The target is the FAD assembly factor SdhE from Spongiibacteraceae.

Target sequence: MYTENEIKRIYWGCRRGMLELDLVMVPFFEQRFRQLAERDQQRFVRLLECEDTQLFQWFLGKEQPEDADLAAIVEAINAFSKGTAP

Starting binder sequence: QSEKEIILRRLKFLEERIDILMKRAQRRYKKRKKELSDEFDKIEEKSPNKEKVDKAADRVMEEERKKYAKKFKKLIKREDKIDILIDIVENQ

In silico complex, binder last:
């Protein structure tokens, strides 16, 4: 379980150098993160440690993570983005 | 072999160097975020108004993100130009 101060630091972790990443990760964090099972929350936090160029390739679908945990959270984020587009 | 092959090797070398610079810029940004976060924790510990400190932290963090994003965008534009040149040379 994450404290409110930890939630704030995770939010700052979502803020990347590419607008394309922020547009995907920030809405997911704001609308889903607190409701995720603890394992998926840990997967998201681990995803934040990855490099911007790698994240971009994964979210574009040009590459897939080799790590199953990262693949699961990338899939959840992409599903959210498709399901919540206005 | 040919001048084409020499040119392609140089272009791919330059692309690799840009990738290294992007990784370096991201490492510096991550380090800077940690430094600022630790500093704001100390300020909040001493501050009677935590909400005011949080708002200031968000502004400073956004400024740091903008600096990093500007540098990263310049590197991506250079990489894109190299990719175009590689494609042109390969198709000649």

Every structure and outcome here is a computed prediction, with no binding measurement behind it.

The first design edits the starting binder, the initial reference, from M to S at position 22 and R to W at position 65, and is predicted to be deleterious. In the reference, M22 on helix 1 rests against target T53, while R65 on helix 2 lies along target R15 and R16 despite their shared positive charge. Serine offers less packing surface and tryptophan adds rigid bulk, but the variant cannot be placed reliably, so neither explanation can be checked.

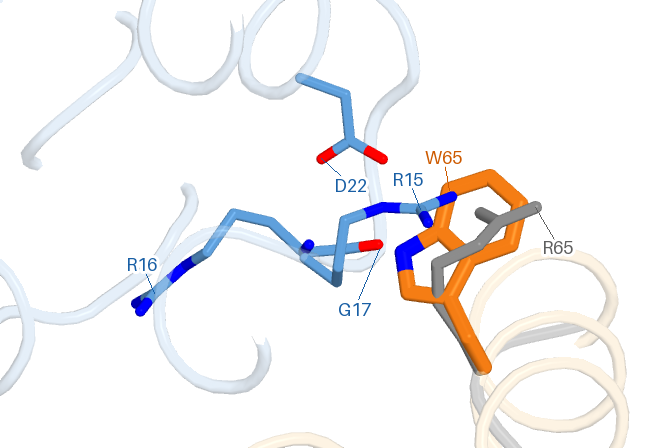
R to W at position 65, overlaid on the reference pose near target R15, R16, G17 and D22, with the old side chain gray, the new one orange and target residues blue. Dashes in these pictures mark polar contacts in a single prediction; the discussion ignores those that don't recur across predictions.

Changing K to N at position 30, E to A at position 62 and Y to S at position 68 is disfavored by the calculation. Binder K30 only grazes target E49, but E62 forms a salt bridge with target R15, and Y68 covers target R16 and G17 while hydrogen bonding to D52. Alanine and serine are unlikely to replace those interactions, though the new binding mode is uncertain.

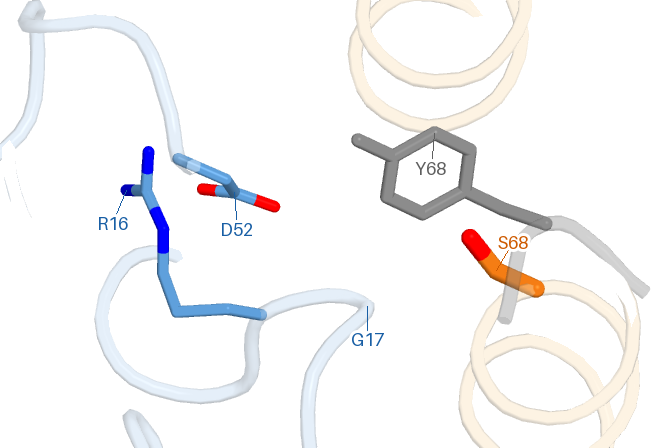
Y to S at position 68, beside target R16, G17 and D52.

A lone edit, A to Y at position 69, is inferior by the score. Binder A69 sits against target G17, whose lack of a side chain lets a helix approach closely. No dependable pose emerges with tyrosine, plausibly because the ring has no room.

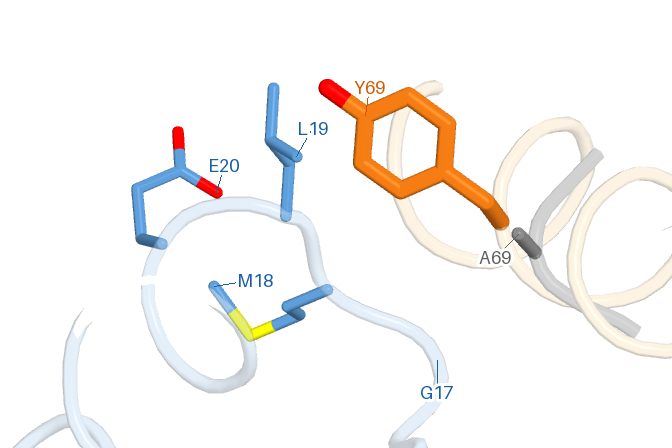
A to Y at position 69, near target G17, M18, L19 and E20.

Q to R at position 26 is predicted to be deleterious. Binder Q26 hydrogen bonds to the backbone of target C50 and D52 and leans on E51. The variant's placement is unresolved, but a glutamine amide both donates and accepts hydrogen bonds, an arrangement the longer, donor-only arginine probably cannot copy.

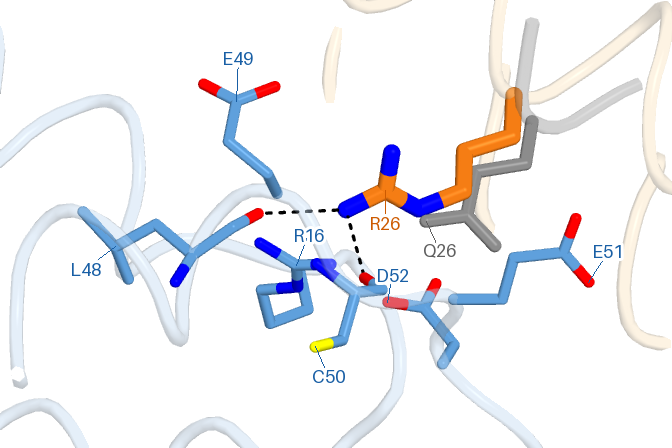
Q to R at position 26, with target R16 and L48 through D52.

The calculation disfavors Q to M at position 26 combined with D to A at position 54. Methionine lacks the amide that binds the target backbone, and alanine cannot maintain binder D54's salt bridge with target K8. Either loss could matter, and the modelled complex is too uncertain to tell.

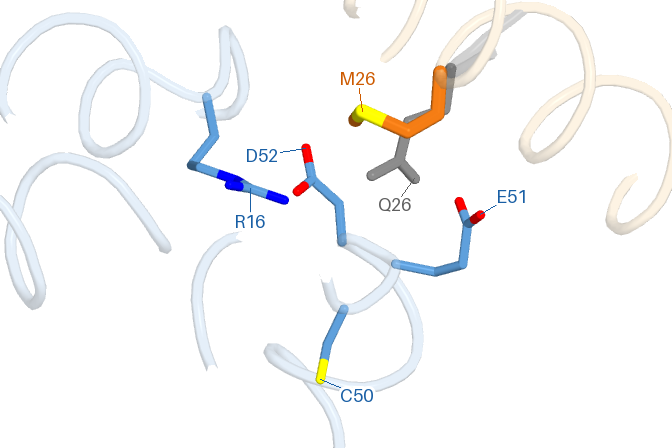
Q to M at position 26, near target R16, C50, E51 and D52.

K to Q at position 33 is predicted to be strongly beneficial. Binder K33, on helix 1, hydrogen bonds to the backbone of target W12 but brings a positive charge close to target R16. Glutamine keeps the bond without the charge, which likely explains the gain. Elsewhere, binder Y68 now packs against target D52, although binder K30 comes near the like-charged R16. This design becomes the reference.

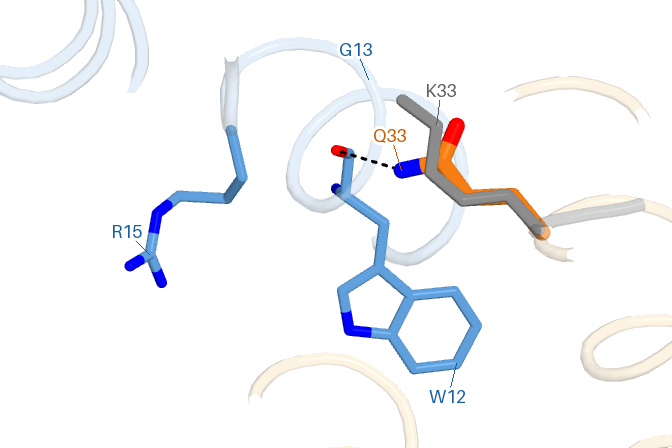
K to Q at position 33, beside target W12, G13 and R15.

Pairing Q to N at position 26 with F to R at position 72 is far inferior by the score, and leaves no trustworthy pose. Asparagine may be too short to reach the target backbone at C50 and D52. Arginine, meanwhile, puts a charge where the binder's F72 ring lies against target M18, D52 and T53.

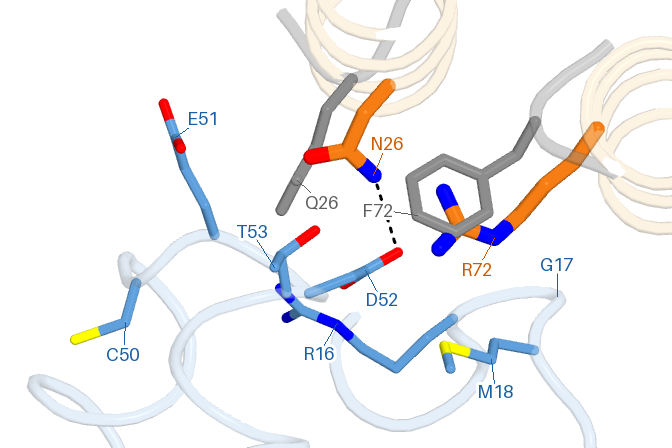
F to R at position 72 and Q to N at position 26, with target R16 through M18 and C50 through T53.

I to L at position 7 is predicted to be neutral. Neither side chain touches the target consistently. A salt bridge appears between binder K30 and target E49 without shifting the outcome, and the edit is not kept.

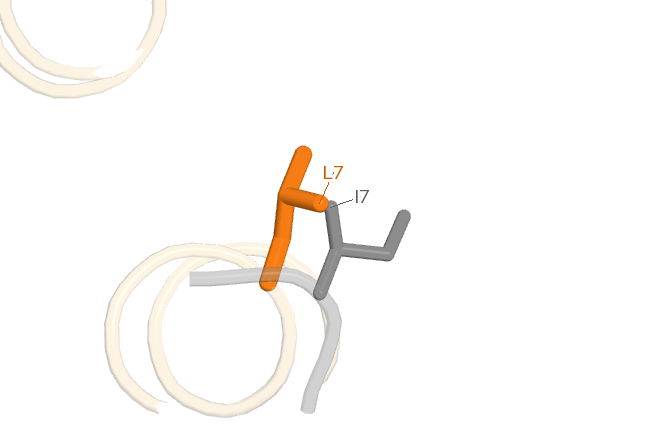
I to L at position 7, with no target residue close enough to draw.

A design with K to E at position 23, E to I at position 62 and R to K at position 65 is about level with the reference by the score. Binder E23 still touches target E51, now with matching charge, and I62 trades a salt bridge with target R15 for packing. Binder K65 gains a salt bridge with target D22, and contacts around target K8 and R9 rearrange. Gains and losses may cancel, and the reference stands.

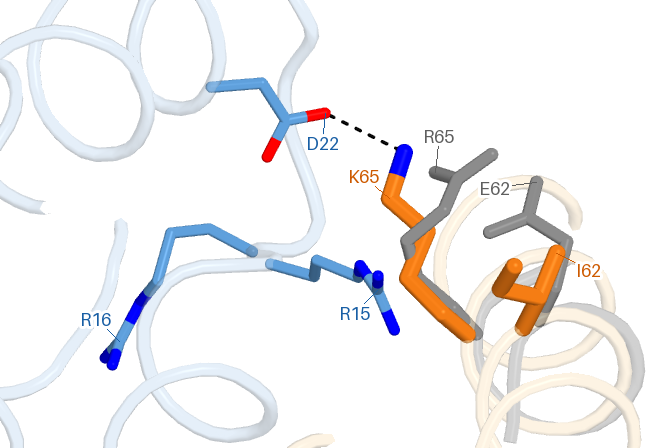
R to K at position 65 and E to I at position 62, near target R15, R16 and D22.

On its own, R to K at position 65 is predicted to be strongly deleterious. The lysine again reaches target D22, but keeps a positive charge beside target R15, and binder Y68 loses its packing against target D52. These contacts do not readily explain so large a drop. Since the same edit is tolerated in the previous design, its effect seems to depend on its companions.

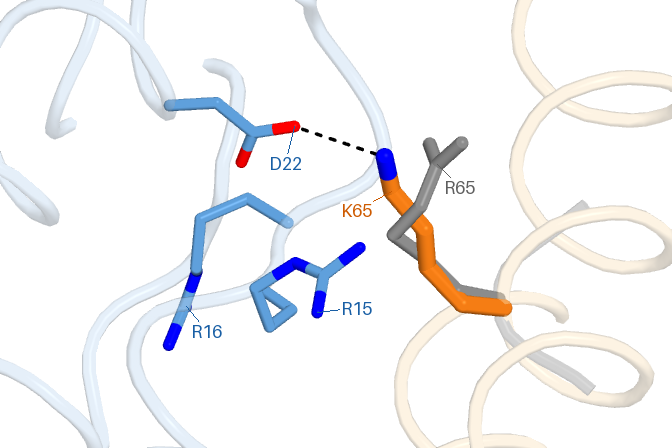
R to K at position 65, beside target R15, R16 and D22.

The calculation heavily disfavors M to A at position 22, K to P at position 30 and M to Q at position 61 together. In the reference, binder M22 contacts target T53, K30 hydrogen bonds to the target backbone at E49, and M61 rests on target W12. The variant has no well-defined placement. Both methionine edits reduce nonpolar surface, and proline may distort helix 1.

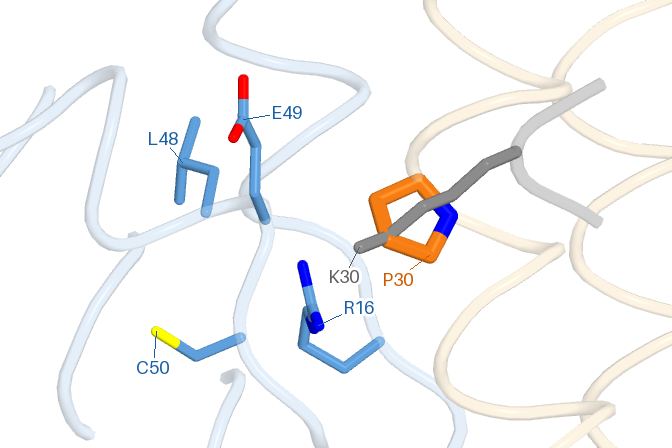
K to P at position 30, near target R16, L48, E49 and C50.

E to W at position 44 is predicted to be neutral. The binder gives up a salt bridge with target K8, and the tryptophan merely brushes target N5. That bridge appears dispensable, perhaps because binder D54 can also pair with K8. The reference is unchanged.

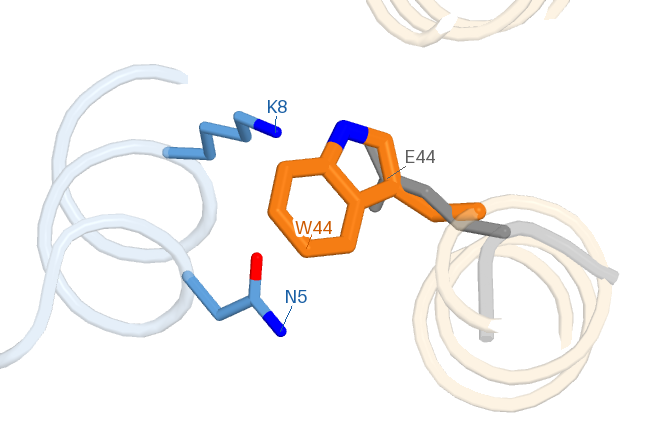
E to W at position 44, near target N5 and K8.

A to E at position 57 with R to N at position 65 is superior by the score. On helix 2, binder position 57 exchanges contact with target W12 for packing and a salt bridge with target K8. Binder N65 removes the positive charge beside target R15, and hydrogen bonds to that residue and to the backbone of R15 and R16. Either edit could supply the gain, which comes despite binder E44, D58 and Y68 each losing an interaction. Both carry forward into the new reference.

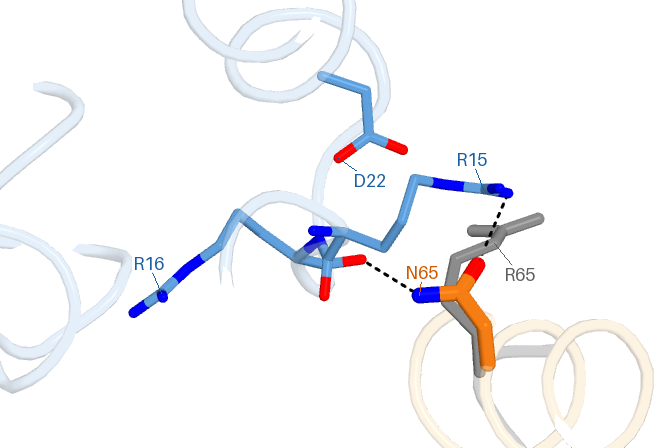
R to N at position 65, beside target R15, R16 and D22.

Y to L at position 29 plus N to D at position 65 is predicted to be highly deleterious, with the binder's position left in doubt. Binder Y29 and N65 both hydrogen bond to the backbone of target R15. Aspartate might seem suited to nearby arginines, but neither it nor leucine has a side chain that normally donates a hydrogen bond, which may be what this loop needs.

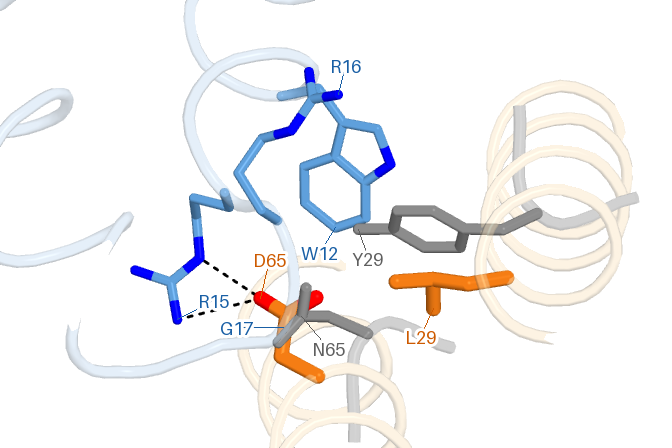
N to D at position 65 and Y to L at position 29, with target W12, R15, R16 and G17.

Combining K to R at position 12, Q to R at position 26 and S to F at position 37 is far inferior by the score. Binder position 12 stays clear of the target, and F37 extends its packing from target R9 to W12. Binder R26, however, gives up the backbone bonds to target C50 and D52 and lies against the like-charged R16, while binder M22 and Y29 lose their contacts. Position 26 is a likely contributor, since the same edit is also disfavored alone.

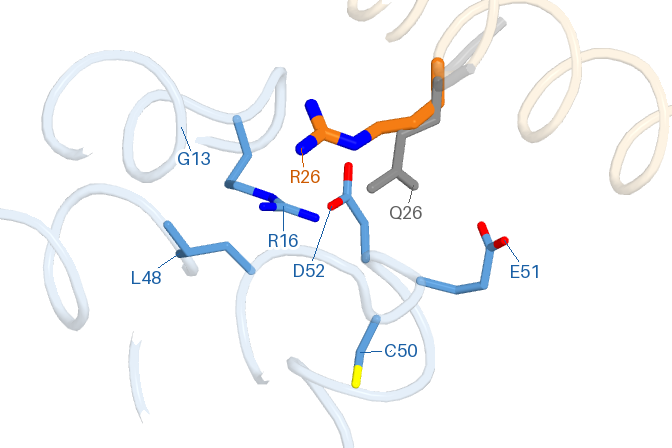
Q to R at position 26, near target G13, R16, L48, C50, E51 and D52.

The calculation favors M to L at position 61, I to F at position 76 and D to K at position 80. Binder L61 preserves the packing against target W12, and position 80 has no lasting target contact before or after. Where binder I76 only skims target T53, F76 reaches target M18 and F56. Some smaller contacts shift too, so this added hydrophobic packing is a plausible but unisolated cause. All three edits are kept.

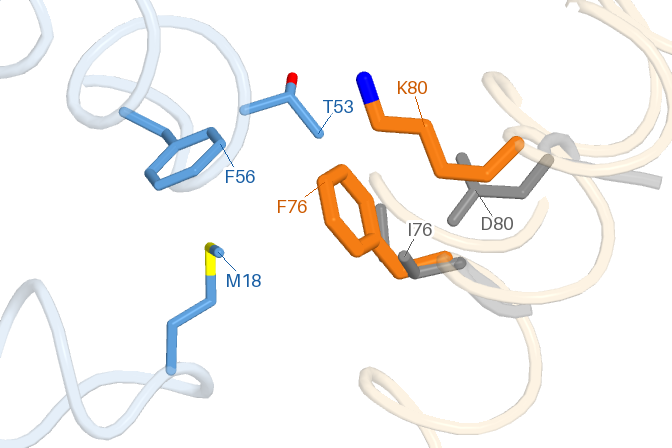
I to F at position 76 and D to K at position 80, with target M18, T53 and F56.

This design is the best overall, far superior to the start by the score and with a confidently modelled interface. It carries the edits to Q33, E57, L61, N65, F76 and K80.

Final binder sequence: QSEKEIILRRLKFLEERIDILMKRAQRRYKKRQKELSDEFDKIEEKSPNKEKVDKAEDRVLEEENKKYAKKFKKLFKREKKIDILIDIVENQ

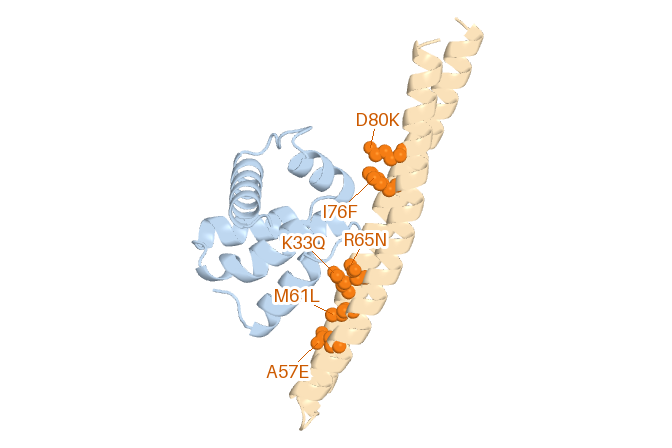
The final complex, with the target pale blue, the binder pale orange and side chains that differ from the start as orange spheres.

For this target, the predictions favor neutral hydrogen-bonding side chains facing exposed backbone: binder Q26 at target C50 and D52, and binder Q33, Y29 and N65 at target W12, R15 and R16. Glutamine at position 33 has the clearest support, and every design replacing Q26 is disfavored.

They also favor a small residue at binder position 69 against target G17, with aromatic Y68, F72 and F76 covering target R16 through M18, D52, T53 and F56. Nonpolar M22 and L61 on the binder meet target T53 and W12. Acidic binder residues complement the target's basic ones, with D54, E57 and D58 at K8, D38 and D41 at R9, and E62 at R15. Many of these preferences rest on combined edits or modelled contacts alone.

The calculations argue against positive charge at binder positions 26, 33 and probably 65, bulk at position 69, and trading away backbone hydrogen bonds, even for a seemingly complementary charge.